Changing a minibinder against holo-[acyl-carrier-protein] synthase

The binder covers a patch of beta strands on holo-[acyl-carrier-protein] synthase from the Terrabacteria group, along with a neighboring loop. It is a 74-residue miniprotein with three helices. The structures and the effects on binding described here all come from computation, and none has been measured.

Target sequence: MIVAVGVDVVEMGRIRESLRRRGNRLAERILGAAEKKQYAARRDPVAFLAGRFAAKEAVAKALGTGIGKVGFQEIEIAGGRGAPEVRLSGKAAEVAGERGIVKWHLSLSHGRETAVAFVVAEGVGHREAD

Starting binder: SDDEDEEDEEALVAAARRLKRVFRRMEEREEAGGLPPAELQRFMRRLEEHAETIVRIVANNPKLAKKAARILNQ

Here is the predicted structure of the unmutated complex.
């Protein structure tokens, strides 16, 4: 069953500006270890960061927390050239478990100026009858 | 070009509203009896189509990027 959805849009210009100001600190804030390996191999670091930022924001919205209570490092977007997968740890995993979420469907679309991510959280049902 | 900006803005708003409407219909369908996998995939394809439309509109009219974020990030 579908228990939550989320969508986020990221402006490439904001990512470019933040990368210019923060350098590698931006990537370290957003990306986990496995994602940093993918990032290092990318020809377009802005698009990669924008995509991961949008995807993680969308997941956090679907969790009902936003980024803050749940950190970027607790949400991993895994997978190379295949369909991306959402893997959660820490507080993000706790919240997903409380909501009965067992599967994520993630889609990411981007062009030169924007990235759009949406997620659908699939679960076995709510722990409370709502 | 002002007319083109207005048309692009209207197209953007329409695509963003359609994307959100597909999310709502997906949730309503789930509540009404659940979504078989094939039906879920059809909803996912519709979401992808609207997202691609948004990306194309903003690619052709970059000043709309902020509006796209404002509408969809609400």
């Amino acid at each position: 069953m579908i228990v939550a959805v989320g969508v986020d849009v990221v402006e490439m210009g904001r990512i470019r500006e933040s990368l210019r100001r923060r350098g590698n600190r931006l990537a370290e804030r957003i990306l986990g270890a496995a994602e940093k390996k993918q990032y290092a191999a990318r020809r377009d670091p802005v698009a990669f960061l924008a995509g991961r930022f949008a995807a993680k924001e969308a997941v956090a919205k679907a969790l009902g927390t936003g980024i803050g209570k749940v950190g970027f490092q607790e949400i991993e977007i895994a997978g190379g050239r295949g369909a991306p997968e959402v893997r959660l740890s820490g507080k993000a995993a706790e919240v997903a478990g409380e909501r009965g979420i067992v599967k994520w469907h993630l889609s990411l679309s981007h062009g030169r100026e924007t990235a759009v991510a949406f997620v659908v959280a699939e679960g076995v049902g709510h722990r409370e009858a709502d | 070009s002002d007319d083109e900006d207005e048309e692009d803005e209207e197209a953007l708003v329409a695509a963003a509203r359609r994307l959100k409407r597909v999310f709502r219909r997906m949730e309503e369908r789930e509540e009404a009896g659940g979504l078989p996998p094939a039906e879920l995939q059809r909803f996912m394809r519709r979401l992808e189509e609207h997202a691609e439309t948004i990306v194309r509109i903003v690619a052709n009219n970059p000043k709309l990027a902020k509006k796209a974020a404002r509408i969809l990030n609400q």

Each mutant is made from, and compared with, the current lead, which at the outset is the starting binder.

Binder M26, in helix 1, rests on target V120. What does M26L do?

Prediction: The modelled interface deteriorates, and the binder has no reliable placement. Leucine is also hydrophobic, but its shorter, branched shape may fit less well than flexible methionine.

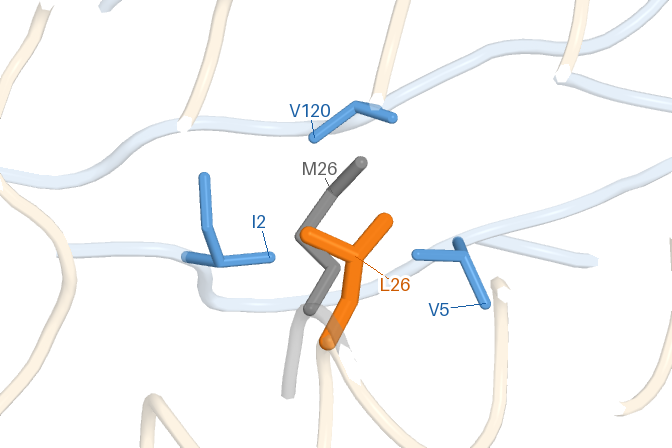
M26L near target I2, V5 and V120, with the old side chain gray, the new one orange and target residues blue. Throughout, dashed lines are the polar contacts of just the one model drawn; only those that persist from model to model count as bonds in the text.

In helix 3, binder A65 only grazes target E11 and T114. How does A65N fare?

Prediction: It comes out behind, with an uncertain pose. Such light contacts explain little, though asparagine is less suited to a helix than alanine.

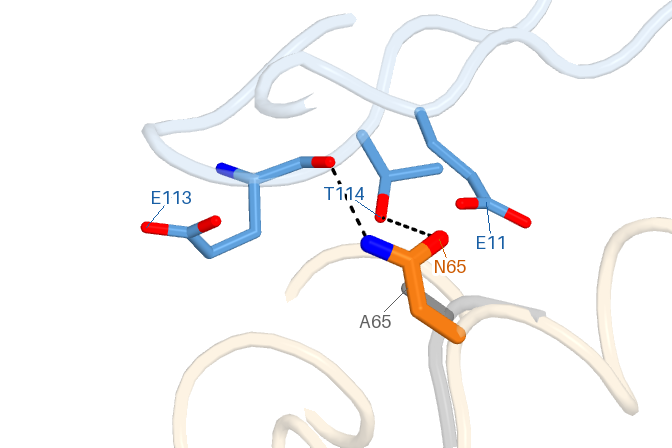
A65N near target E11, E113 and T114.

Binder E48, in helix 2, hydrogen-bonds to target S107 and lies against both S107 and F118. What follows from reversing its charge with E48K?

Prediction: The mutant is predicted to bind worse, and no dependable pose emerges. Lysine cannot accept a hydrogen bond from the serine as glutamate can, which may be the cost.

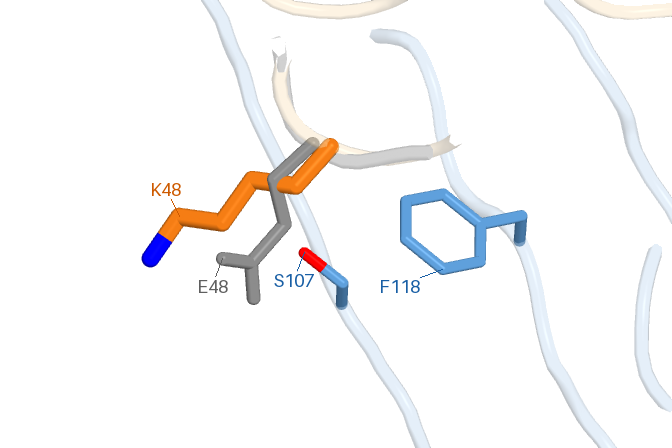
E48K near target S107 and F118.

What about E48P, replacing that same partner of target S107 and F118?

Prediction: The calculation disfavors it and leaves the docking unresolved. Proline also lacks a side-chain acceptor, and it may bend helix 2.

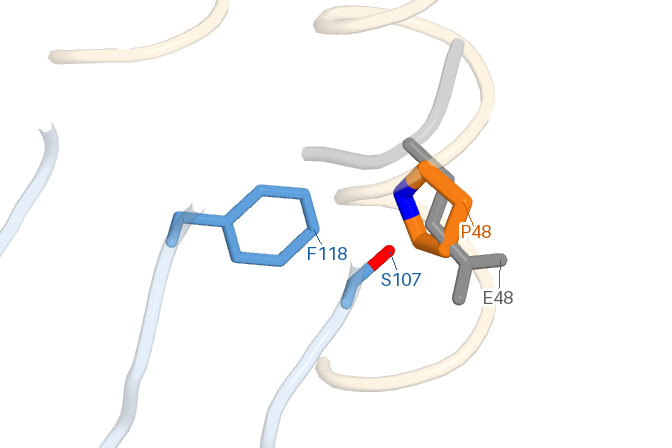
E48P near target S107 and F118.

Binder M44, in helix 2, touches target H105, F118 and V120, and M26 shares V120. How does M26L/M44L compare?

Prediction: It is inferior by the score, with no settled pose. M26L was unfavorable alone, so the effect of M44L remains unknown.

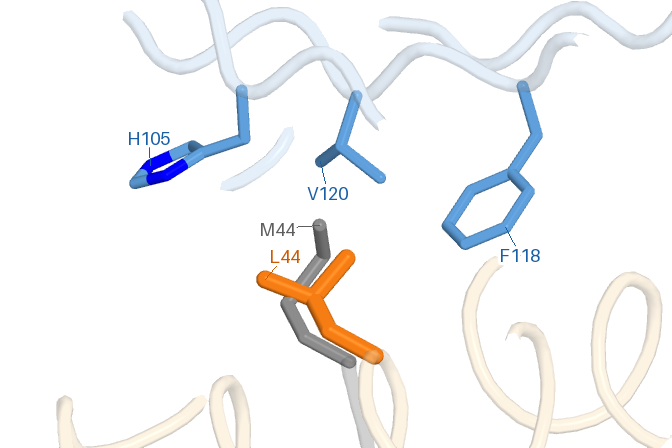
M44L near target H105, F118 and V120.

Binder A69, in helix 3, sits against target V9. What happens with A69V?

Prediction: The calculation rates it about level, and the lead is unchanged. V69 touches V9 and E11, while binder K66 trades a backbone hydrogen bond to E11 for a salt bridge. There appears to be room for valine, but no net benefit.

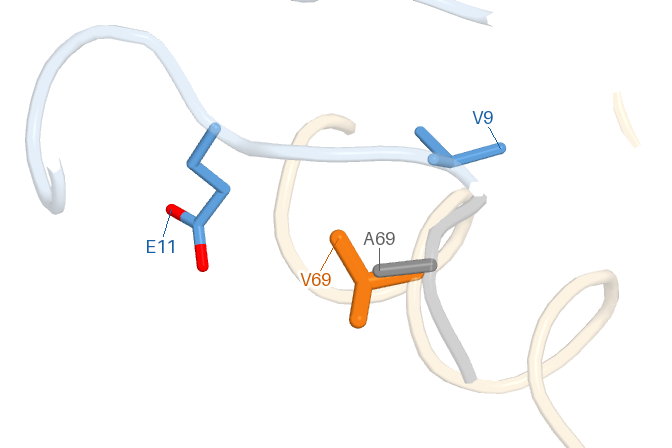
A69V near target V9 and E11.

Binder F23, in helix 1, covers target V5, G6, V7 and F118. What comes of F23Y/A69G, which also trims the side chain facing V9?

Prediction: This pair falls behind and cannot be placed with confidence. Tyrosine may push a hydroxyl into a nonpolar patch, or glycine may loosen helix 3; the two effects cannot be separated.

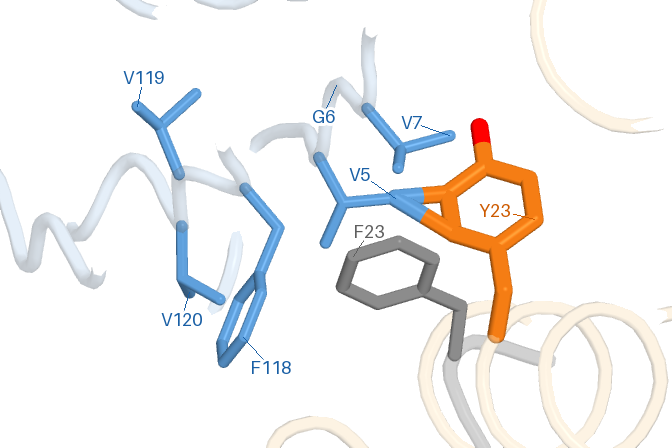
F23Y near target V5, G6, V7 and F118.

Binder E30, in helix 1, touches target M1 and I2 and hydrogen-bonds to the I2 backbone. How does E30V do?

Prediction: The modelled interface is about as good as before, so the change is not kept. V30 meets I2 and V3 without the hydrogen bond. Helix 1 gains contacts with target V5 and F118 while binder M44 loses its own, and these shifts may cancel.

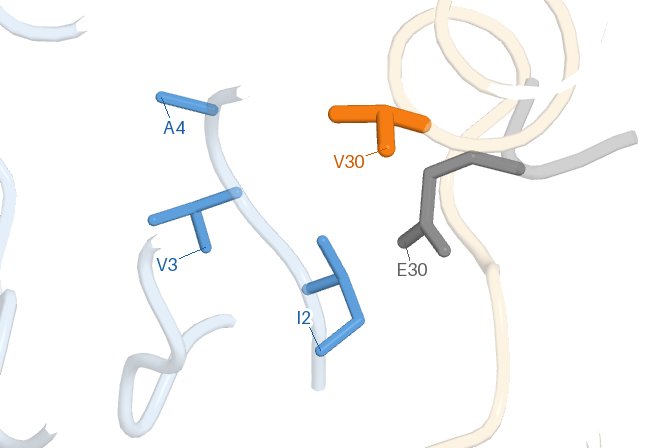
E30V near target I2, V3 and A4, with the old binder laid onto the new pose.

Near the end of helix 3, binder N73 touches target D8, hydrogen-bonds to the V9 backbone and uses its own backbone to bond to K61. What is the effect of N73G?

Prediction: Binding is expected to be worse, and the pose is doubtful. Glycine has no amide side chain to pair with the target strand, which probably removes an anchor.

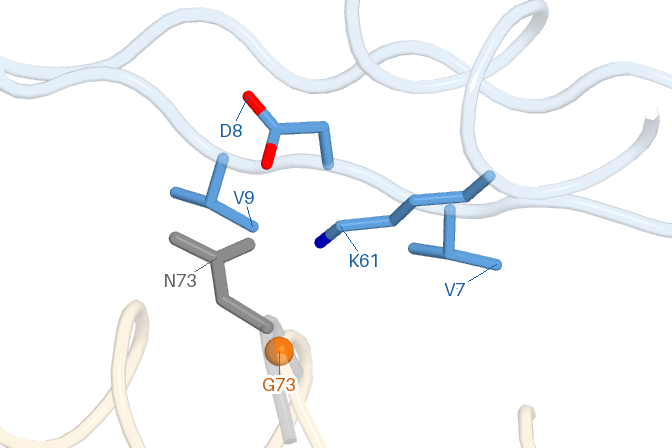
N73G near target D8, V9 and K61.

Binder E27, in helix 1, just brushes target V5. Where does E27I land?

Prediction: It comes out ahead and becomes the current lead. I27 also only brushes V5, and binder K66 loses its backbone bond to target E11, so the contacts do not explain the gain. A nonpolar residue may simply be more comfortable than a charge beside valine.

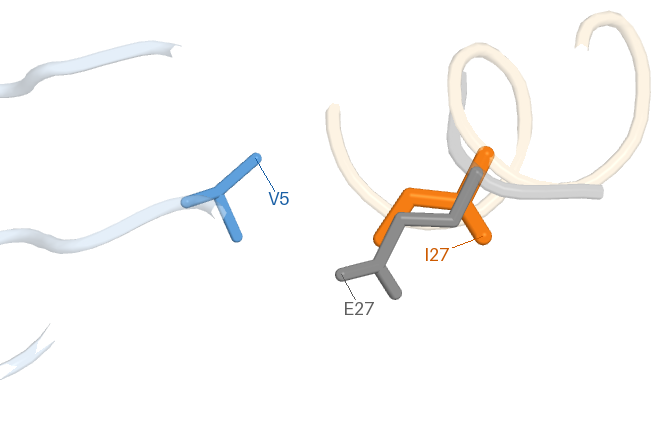
E27I near target V5.

Binder V58, in helix 2, leans on target T114. What does V58Q bring?

Prediction: The modelled interface deteriorates sharply, leaving no trustworthy pose. A longer, polar side chain may be a poor fit where compact valine sat.

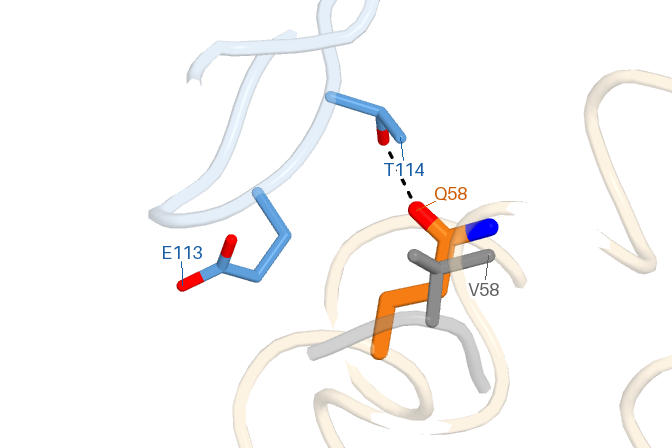
V58Q near target E113 and T114.

Also in helix 2, binder L47 contacts target F118 and A51 contacts V116. How does L47M/A51K perform?

Prediction: The pair is disfavored by the calculation. M47 stays on F118, and K51 hydrogen-bonds to target S107 and S109, but binder E48 loses its bond to S107 and M26 its contact with I2. Those losses may outweigh the gains, though neither change can be singled out.

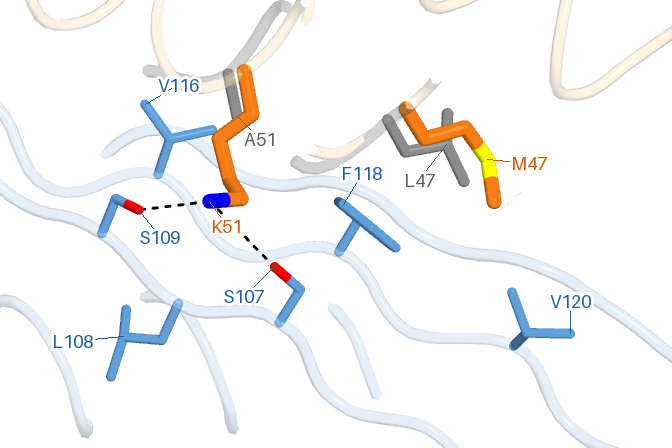
L47M/A51K near target S107, S109, V116 and F118.

In the current lead, binder A65 lightly touches target E11, E113 and T114. What does A65N do in this setting?

Prediction: It is predicted to bind far worse, again without a credible pose. Two unfavorable results suggest that asparagine crowds this spot or strains the helix.

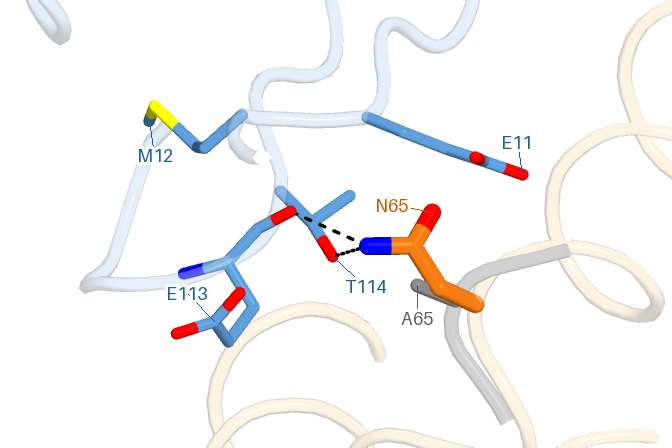
A65N near target E11, M12, E113 and T114.

Binder E30 touches target M1 and bonds to the I2 backbone, while A59, in helix 2, bonds through its own backbone to target R112. What is the result of E30S/A59N?

Prediction: The mutant is far superior by the score and takes over as the current lead. S30 keeps the bond to I2, and binder L35, in a loop, now touches I2 too. N59 retains the existing bond, adds one to the R112 backbone and rests against that residue. Both ends of the interface may be better secured, but the credit belongs to the pair.

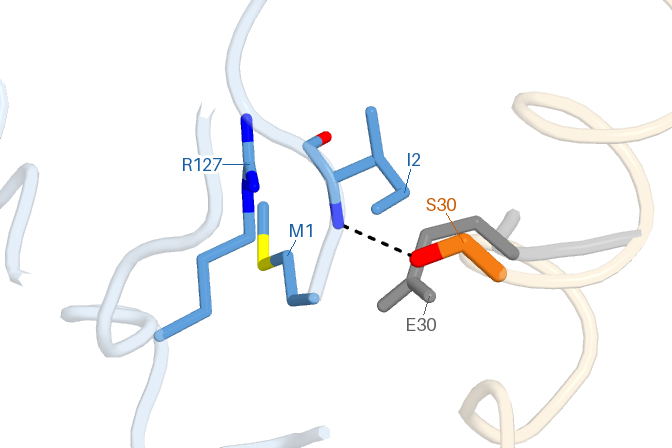
E30S near target M1, I2 and R127.

Binder S30 and N73 hydrogen-bond to the backbones of target I2 and V9, respectively. How does S30F/N73I turn out?

Prediction: It comes out far behind, with its placement uncertain. Neither new side chain can hydrogen-bond. Since valine was tolerated at 30, the bulk of phenylalanine or the loss of N73 seems a likelier cause than the missing bond to I2.

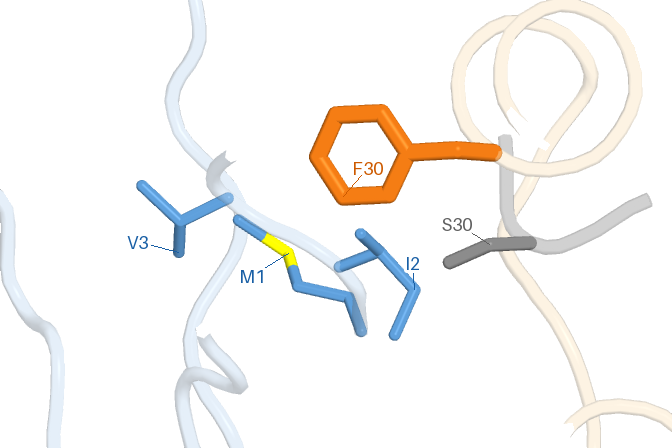
S30F near target M1, I2 and V3.

Binder A51 still touches only target V116. What does A51K do by itself?

Prediction: The modelled interface improves, and this becomes the current lead. K51 hydrogen-bonds to target S107 and S109 while lying along V116 and F118, so lysine's polar tip and hydrocarbon stem both seem useful. Binder E52 gains a bond to S109 and E48 keeps its bond to S107, though V55 leaves S109 and H110. The earlier setback could reflect L47M or the different lead.

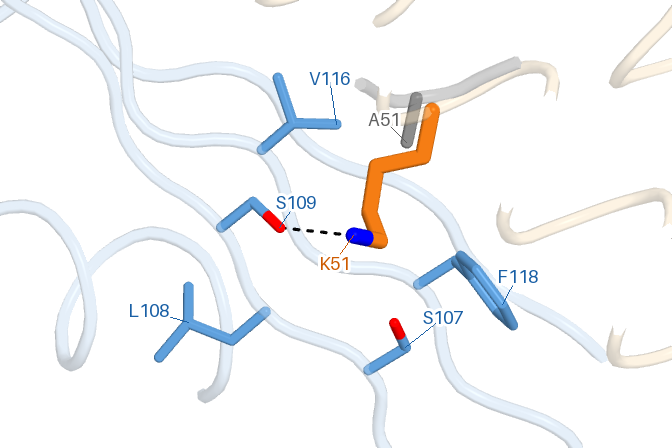
A51K near target S107, S109, V116 and F118.

Binder L19, in helix 1, now meets target V7, and V58 remains on T114. What happens with L19Q/V58L?

Prediction: The calculation strongly disfavors the pair and yields no convincing pose. Glutamine may spoil a nonpolar contact, or leucine may be too large at 58, as V58Q also suggests. Neither change was tested alone.

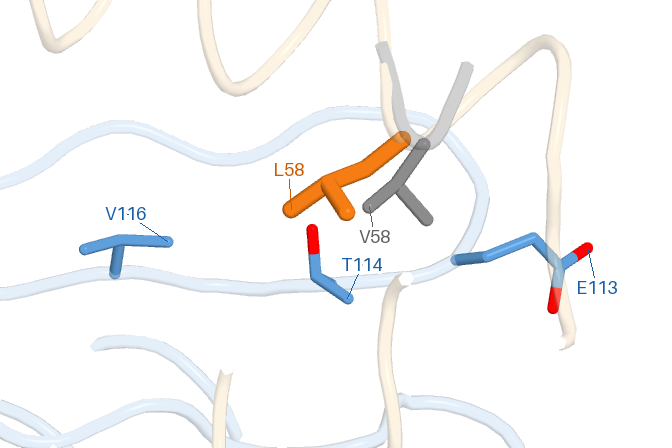
V58L near target E113, T114 and V116, with the mutant laid onto the earlier design's pose.

The best design overall carries E27I/E30S/A51K/A59N. It is predicted to bind far better than the starting binder, and its interface is modelled with confidence.

Final binder: SDDEDEEDEEALVAAARRLKRVFRRMIERSEAGGLPPAELQRFMRRLEEHKETIVRIVNNNPKLAKKAARILNQ

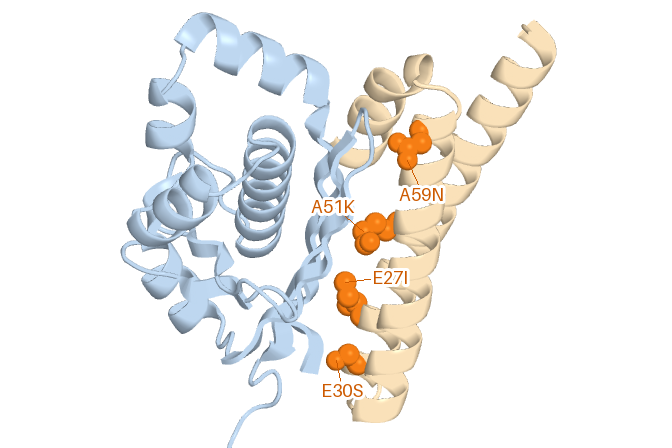
The final complex, with the target pale blue, the binder pale orange and side chains that differ from the start as orange spheres.

For this target, the predictions favor hydrophobic cover over the strands, held in place by hydrogen bonds. Binder F23, M26, M44 and L47 cover the patch formed by target V5, V7, F118 and V120, with L19 and I27 alongside, while A69 and L72 cover V9. Methionine is preferred to leucine at binder position 26, and isoleucine to glutamate at 27.

Target S107 and S109 appear to want polar partners, supplied by binder E48, K51 and E52. The target backbone offers further holds: N73 bonds to V9, S30 to I2 and N59 to R112, with the last two favored as a pair. Near target T114, the predictions support keeping compact side chains, valine at binder position 58 and alanine at 65.

The single changes they advise against are M26L, E48K, E48P, V58Q, A65N and N73G. Tyrosine at binder position 23, phenylalanine at 30 and glutamine at 19 also call for caution, although each was disfavored only alongside another change.